A phenylalanine on a helix rich in aspartates marks this site on a DUF2293 domain-containing protein from Hyphomicrobiales. Facing it is a helical minibinder of 93 residues. All structures and binding effects described here are computational predictions, and none is an experimental observation.

Target sequence: MATKRQTEITKALRNLTPMIPFNEAEDVKRLAAQPHMRSLSAPVSVWLSLVAHIRHVHTDYDELMDDGYDRDAARHFVMDDINAVLERWQATRLLDGAETDASLPDPVERDDRDANRPDRSTVRGAGRGRSRRT

Starting binder: MSLKELYKRARRRAREAREKGDTRGEMILRYARAIAEEGRASELSPEQIRMMRRKIGNLFVILKPHADKDPKLKRELERFAREFGLEEELARA

The two are predicted to dock like this:
């Protein structure tokens, strides 16, 4: 049985990205439901989680951070890539010239980055997982 | 070639070109240059070229504050833009 919060998250995500694939939606809902996100409204939590999910899963953001680029630079590097995914999923909102405010929670924790990542490509440590070549 | 692969090659090229003591602005410019160099070496569709130029323009936005404080970086940035025909992207930044 879904809680009221889970129902709000599901509704917010459906309104935001009606064409998101099912498995991606499950990952975004899981991020949005995390305890540290509960202080945010469901629409805000879903938006931050959706953007973070796309950023980490569908762009080279993590690779850029590993190469030593600062967060603002890396986020600018991948902004168009995120928006391309959002457009493909028919999202009602895109990133514009404004960056995600650093004062908001990051749904994807840096210290436990593997805990909720379905890592299926060449990122199994054979490639550039925690590569020392920074 | 996909743009994902192009950007992957550009990251590697920029990392290999990196020098000890590079400033943050110099690091970003090396990546922008690496993208342009990989693009020149590739057979890209018109849509891919537009997307690549927009990505470089986003890097120019970040580079501009660095270049405003660093005359050498500013000259390098302007030379790079002329070399690759990116003057419009630089002017918009």
């Amino acid at each position: 049985m879904a809680t009221k919060r889970q129902t709000e998250i599901t509704k917010a995500l459906r309104n935001l990205t009606p064409m998101i694939p099912f498995n991606e939606a499950e990952d975004v809902k899981r991020l949005a439901a995390q305890p540290h996100m509960r202080s945010l409204s469901a629409p805000v939590s879903v938006w931050l989680s959706l953007v973070a999910h796309i950023r980490h899963v569908h762009t080279d953001y993590d690779e850029l951070m590993d190469d030593g680029y600062d967060r603002d630079a890396a986020r600018h590097f991948v902004m168009d890539d995120i928006n391309a995914v959002l457009e493909r999923w028919q999202a009602t909102r895109l990133l514009d010239g404004a960056e995600t405010d650093a004062s908001l929670p990051d749904p994807v924790e840096r210290d436990d980055r593997d805990a909720n990542r379905p890592d299926r490509s060449t990122v199994r440590g054979a490639g550039r997982g925690r590569s020392r070549r920074t | 070639m996909s743009l994902k692969e192009l950007y992957k090659r550009a990251r590697r090229r920029a990392r290999e070109a990196r020098e000890k003591g590079d400033t943050r602005g110099e690091m970003i410019l090396r990546y922008a240059r690496a993208i342009a160099e990989e693009g020149r070496a590739s057979e890209l569709s018109p849509e891919q070229i537009r997307m690549m130029r927009r990505k470089i323009g986003n890097l120019f936005v970040i580079l501009k504050p660095h270049a405003d404080k660093d005359p050498k970086l500013k000259r390098e940035l302007e030379r790079f833009a002329r070399e690759f025909g990116l003057e419009e992207e630089l002017a918009r930044a």

At the start, that phenylalanine, target Phe77, is surrounded by binder Ile28 and Tyr31 from helix 2 and Leu59 and Ile62 from helix 3. Binder Met27 lies against the target loop at Gly68 and Tyr69. On one flank, binder Arg11 and Arg15 form salt bridges with target Asp60 and Asp67, respectively; on the other, binder Arg54 and Lys55 pair with target Asp80 and Asp81.

Each candidate introduces one binder mutation into the incumbent, the best design up to that point, and is compared with it.

## Candidate 1: p.Arg24Gln

When p.Arg24Gln is introduced, predicted binding improves. Arg24, on binder helix 2, only grazes target Asp70, whereas glutamine hydrogen-bonds to the backbone of target Gly68 and Asp70 and rests against Tyr69 and Asp70. Binder Ile28 also gains contact with target Tyr69. The shorter amide side chain probably matches the spacing of the loop backbone better than arginine does. The mutation is carried forward.

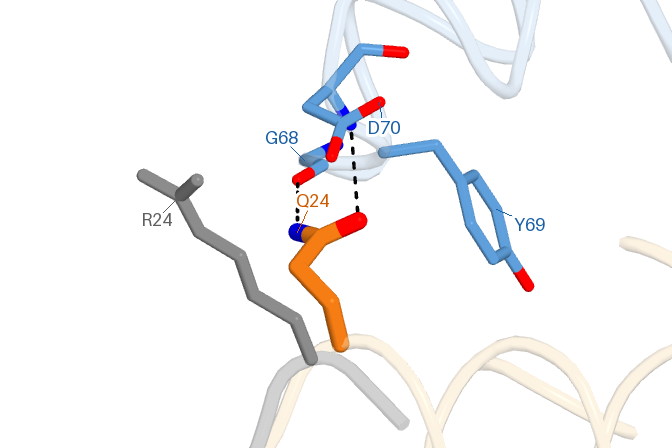
Close-up of p.Arg24Gln, with the old side chain in gray, the new one in orange, and target Gly68, Tyr69 and Asp70 in blue. These views use one predicted model apiece and draw its polar contacts as dashes; the text counts only contacts that most of the models share.

## Candidate 2: p.Ile62Ala

Modelling of p.Ile62Ala places it above the incumbent. Isoleucine on binder helix 3 contacts target Ala73, His76 and Phe77, and alanine keeps all but Phe77. Meanwhile, binder Ile28 reaches target Ala73 and binder Val61 reaches target His76, suggesting that the smaller side chain lets its neighbours settle closer to the target helix. This candidate becomes the incumbent.

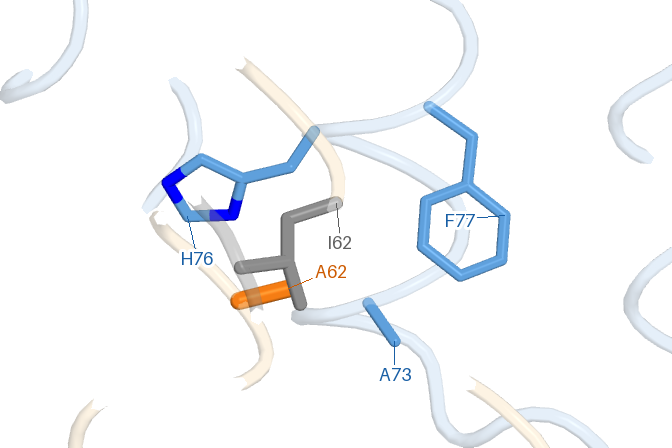
The p.Ile62Ala mutation beside target Ala73, His76 and Phe77.

## Candidate 3: p.Arg11Gly

The p.Arg11Gly mutation is predicted to weaken the binder's hold on the target. Arg11, on binder helix 1, lies along target Asp60, Glu63 and Leu64 and forms a salt bridge with Asp60. Glycine makes no stable contact. The loss of charge pairing and packing is the likely cost, and glycine may also loosen the helix. Arg11 is retained.

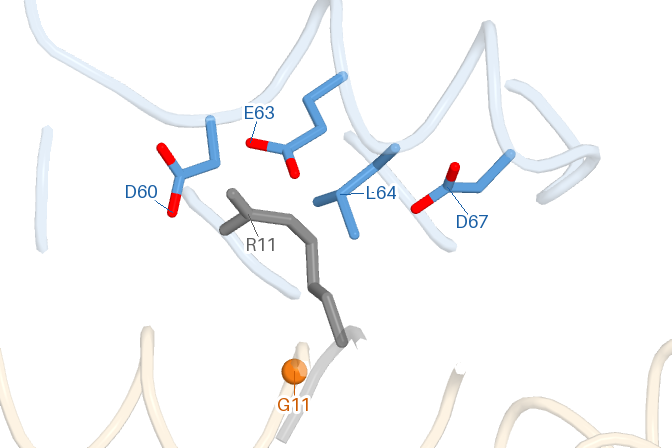
Binder p.Arg11Gly with target Asp60, Glu63, Leu64 and Asp67.

## Candidate 4: p.Met27Tyr

The p.Met27Tyr variant is expected to associate far less readily than the incumbent. Methionine on binder helix 2 covers target Gly68 and Tyr69; tyrosine touches only Tyr69, and the binder shifts on the target. A flexible chain can plausibly follow the contour of this loop where a rigid ring cannot. Met27 stays.

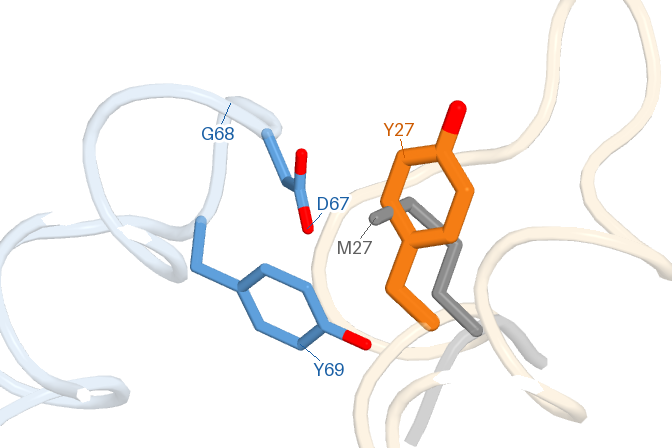
The p.Met27Tyr mutation opposite target Asp67, Gly68 and Tyr69.

## Candidate 5: p.Arg15Ser

With p.Arg15Ser, predicted binding is essentially unchanged. Arg15, on binder helix 1, leans on target Asp67 and pairs with its charge, while serine makes no lasting contact. The salt bridge apparently contributes little overall, as is common where water competes for charged groups. The incumbent stands.

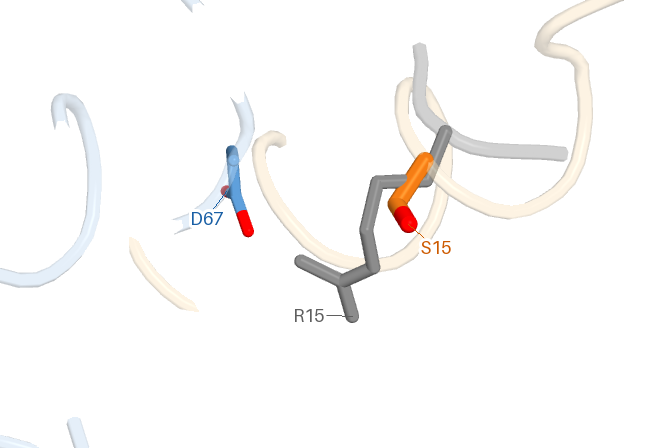
Close-up of p.Arg15Ser and target Asp67.

## Candidate 6: p.Leu59Asp

Computation ranks p.Leu59Asp below the incumbent. Both side chains, on binder helix 3, contact target Phe77. Elsewhere, binder Arg11 gains a salt bridge with target Asp67 but stops packing against Asp60, and binder Met27 gains a backbone hydrogen bond with target Tyr69. These gains probably cannot offset replacing a hydrocarbon with a carboxylate against a nonpolar ring. Leu59 is kept.

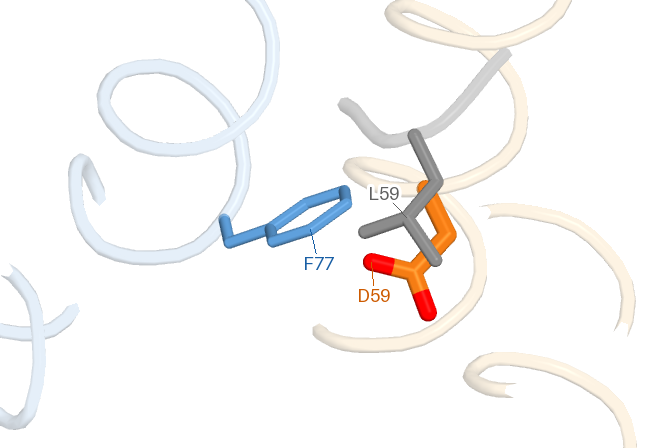
Binder p.Leu59Asp next to target Phe77.

## Candidate 7: p.Arg18Tyr

The p.Arg18Tyr mutation leaves the binder's modelled affinity about where it was. Arg18, in a binder loop, hydrogen-bonds to the backbone of target Asp67, and tyrosine finds no steady partner. That bond therefore appears dispensable. The mutation is not adopted.

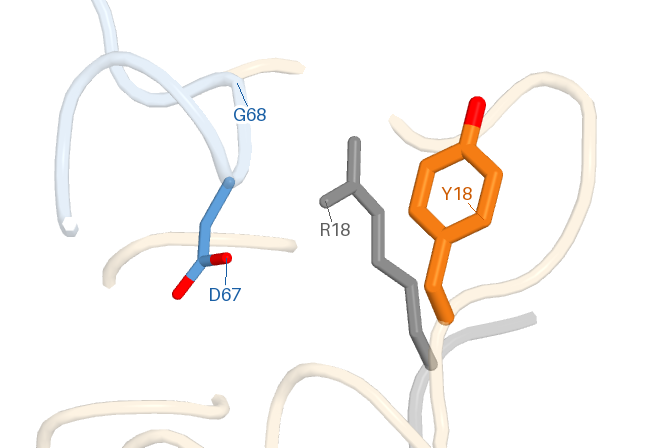
The p.Arg18Tyr mutation with target Asp67 and Gly68.

## Candidate 8: p.Arg18Lys

The p.Arg18Lys variant is predicted to associate about as readily as the incumbent. Lysine preserves the hydrogen bond to the backbone of target Asp67, while binder Arg11 trades its packing against target Asp60 for a salt bridge with Asp67. Since keeping and losing the backbone bond give similar results, binder position 18 seems tolerant. Arg18 remains.

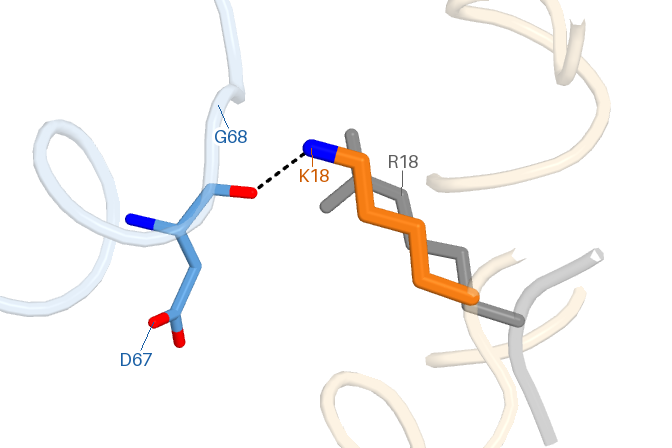
Close-up of p.Arg18Lys near target Asp67 and Gly68.

## Candidate 9: p.Arg54Asp

If p.Arg54Asp is introduced, the prediction is little change in binding. Arg54, on binder helix 3, forms a salt bridge with target Asp80, whereas aspartate has no persistent contact. Binder Asn58 also loses its hydrogen bond to target Asp80, but binder Lys55 now pairs with that carboxylate, which may explain why the charge reversal is tolerated. The incumbent is unchanged.

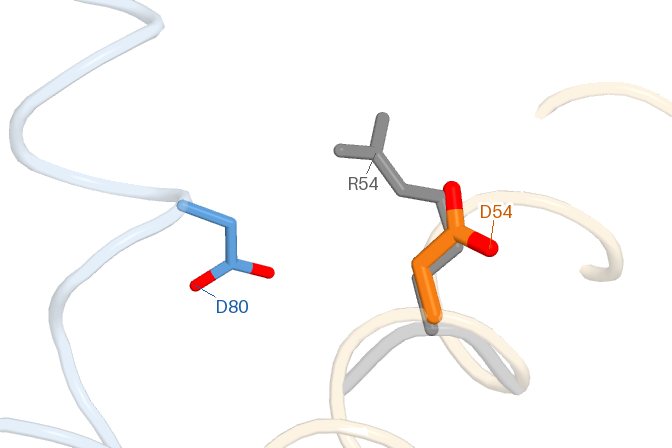
Binder p.Arg54Asp shown with target Asp80.

## Candidate 10: p.Ile28Tyr

Modelling puts p.Ile28Tyr far below the incumbent. From binder helix 2, both side chains contact target Tyr69, Ala73 and Phe77. Although binder Ala62 gains contact with target Phe77, binder Gln24 loses its packing against target Tyr69 and Asp70, and binder Val61 parts from target His76. The ring is probably too bulky for this central position and disturbs the fit on either side. Ile28 is retained.

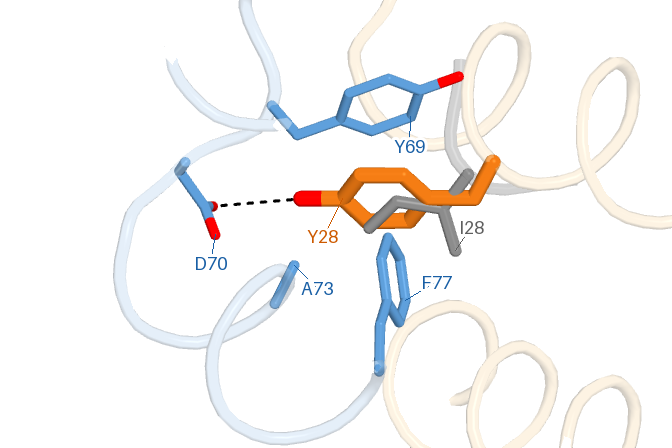
The p.Ile28Tyr mutation among target Tyr69, Asp70, Ala73 and Phe77.

## Candidate 11: p.Ile28Phe

The p.Ile28Phe mutation renders the binder's predicted grip much weaker. Phenylalanine keeps isoleucine's contacts with target Tyr69 and Ala73 but misses Phe77, and binder Ala62 leaves target His76. New contacts from binder Tyr31, Arg54 and Asn58, to target Asp60, Asp80 and His76 respectively, do not compensate. Both aromatic substitutions fare poorly, which implicates ring bulk more than the tyrosine hydroxyl. Ile28 again stays.

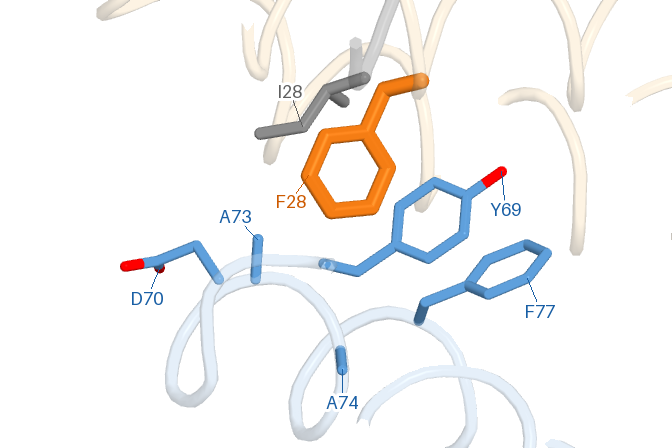
Binder p.Ile28Phe with target Tyr69, Asp70, Ala73, Ala74 and Phe77.

## Candidate 12: p.Tyr31Leu

The p.Tyr31Leu variant is expected to associate more readily than the incumbent. Tyrosine on binder helix 2 contacts target Leu64, Tyr69 and Phe77; leucine gives up Leu64 and keeps both aromatic partners. In addition, binder Tyr7 now meets target Phe77, and binder Asn58 meets target His76. A more compact hydrophobic residue may allow the neighbouring helices to close around this patch. The mutation joins p.Arg24Gln and p.Ile62Ala in the incumbent.

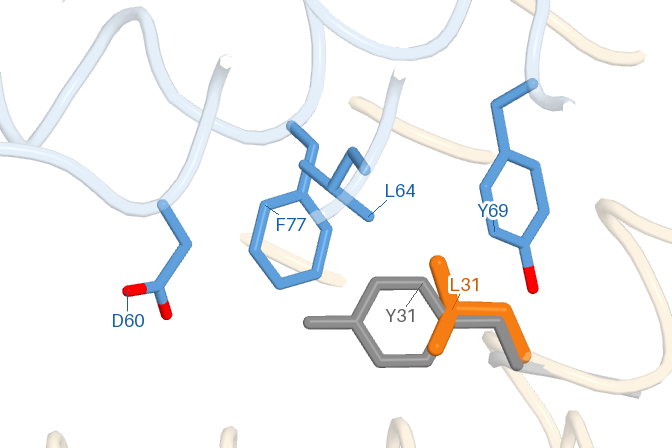
Close-up of p.Tyr31Leu with target Asp60, Leu64, Tyr69 and Phe77.

## Candidate 13: p.Ala62Lys

When p.Ala62Lys is introduced, predicted binding is impaired. In the current incumbent, Ala62 on binder helix 3 touches only target His76. Lysine extends over target Asp72, Ala73 and His76 and forms salt bridges with Asp72 and Asp101. The added contacts do not explain the decline, but crowding would be consistent with the earlier preference for alanine over isoleucine. Ala62 is kept.

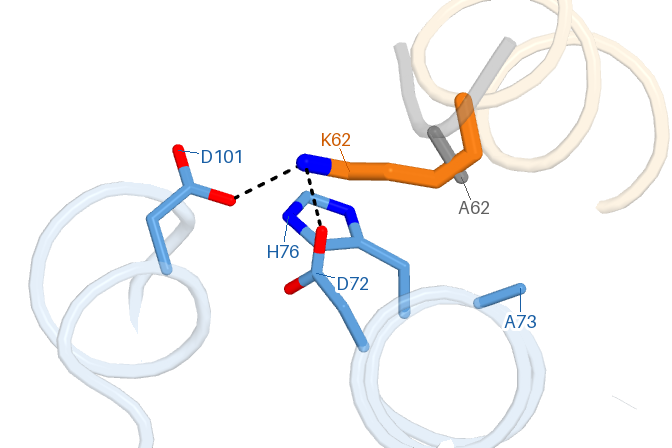
The p.Ala62Lys mutation with target Asp72, Ala73, His76 and Asp101.

## Candidate 14: p.Arg11Lys

Computation places p.Arg11Lys roughly level with the incumbent. Binder Arg11 packs against target Asp60 and Leu64 and pairs with Asp60. Lysine forms salt bridges with target Asp60 and Glu63 and lies against Glu63, Leu64 and Phe77. Binder Arg15 also pairs with target Glu63, while binder Tyr7 loses target Phe77. Together with the glycine result, this suggests that either long, positive side chain serves here. Arg11 remains.

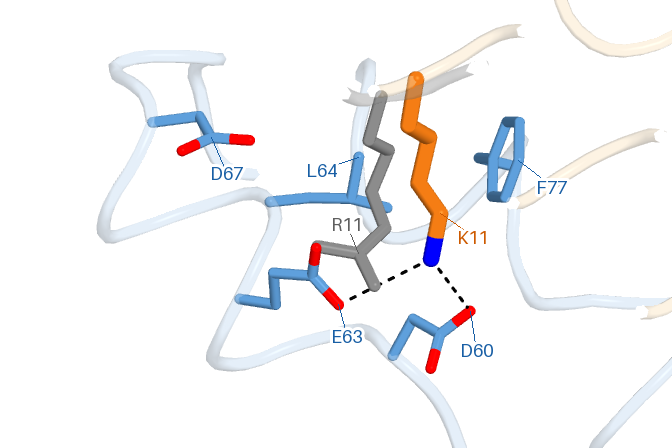
Binder p.Arg11Lys facing target Asp60, Glu63, Leu64, Asp67 and Phe77.

## Candidate 15: p.Leu59Tyr

The p.Leu59Tyr mutation greatly lowers the binder's modelled affinity. Tyrosine contacts target Phe77 from helix 3, as leucine does, and binder Ile28 regains target Tyr69. However, binder Tyr7 separates from target Phe77 and binder Asn58 from target His76, undoing the contacts that appeared with p.Tyr31Leu. Read alongside the aspartate result, this points to a need for a nonpolar side chain of moderate size. Leu59 stays.

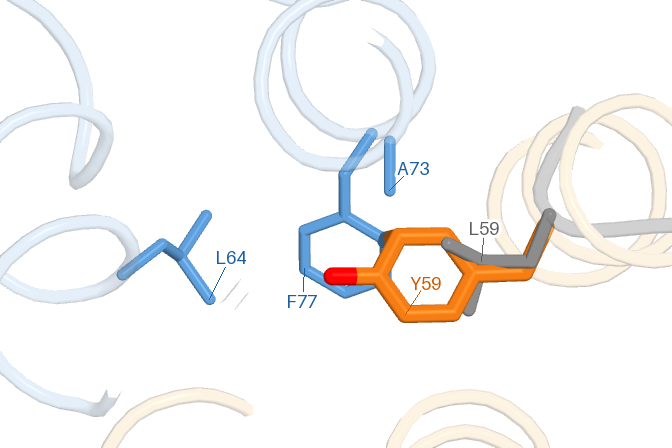
Close-up of p.Leu59Tyr with target Leu64, Ala73 and Phe77.

## Candidate 16: p.Ala62Leu

The p.Ala62Leu variant is predicted to associate far less readily than the incumbent. Leucine adds target Ala73 to alanine's contact with His76. Binder Asn58 gains a backbone hydrogen bond with that histidine, but binder Val61 loses touch with it. Isoleucine, lysine and leucine all rank below alanine here, so bulk probably holds helix 3 away from the target; lysine's flexibility and salt bridges may soften its penalty. Ala62 is retained.

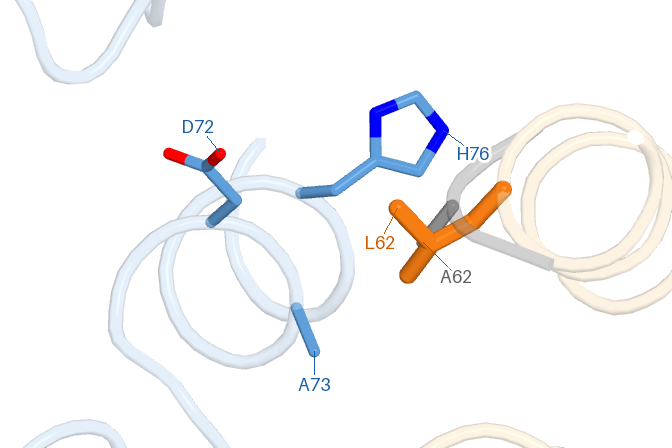
The p.Ala62Leu mutation beside target Asp72, Ala73 and His76.

## Final design and site preferences

The best design overall is candidate 12, which carries p.Arg24Gln, p.Tyr31Leu and p.Ile62Ala. It ranks far above the starting binder in predicted binding, and its interface is modelled with confidence.

Final binder: MSLKELYKRARRRAREAREKGDTQGEMILRLARAIAEEGRASELSPEQIRMMRRKIGNLFVALKPHADKDPKLKRELERFAREFGLEEELARA

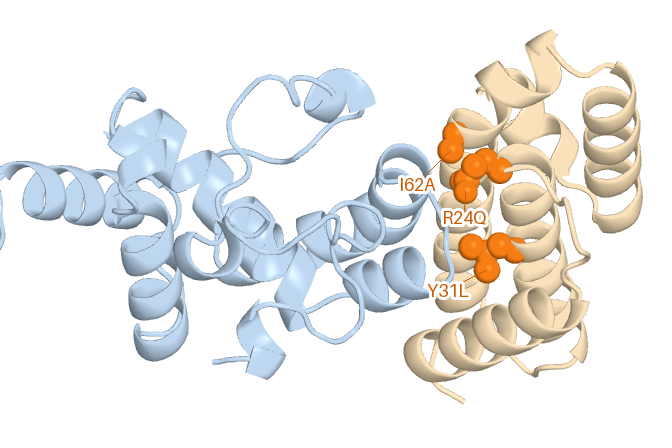
The whole final complex, with the target in pale blue, the binder in pale orange, and side chains that differ from the start as orange spheres.

The predictions favor a compact, largely aliphatic surface against target Tyr69, Ala73, His76 and Phe77. On the binder, this means isoleucine at 28, leucine at 31 and 59, and a small alanine at 62, with further packing from Tyr7, Ile35 and Val61, which are not varied here. At the target loop from Gly68 to Asp70, they favor binder Gln24 for backbone hydrogen bonds and a flexible Met27 for packing.

Along the target's acidic flanks, the predictions favor arginine or lysine at binder position 11, facing target Asp60, while binder positions 15, 18 and 54 each tolerate the substitutions tried. They disfavor glycine at binder position 11, aspartate at 59, aromatic rings at 27, 28, 31 and 59, and larger side chains at 62, even when these add contacts of their own.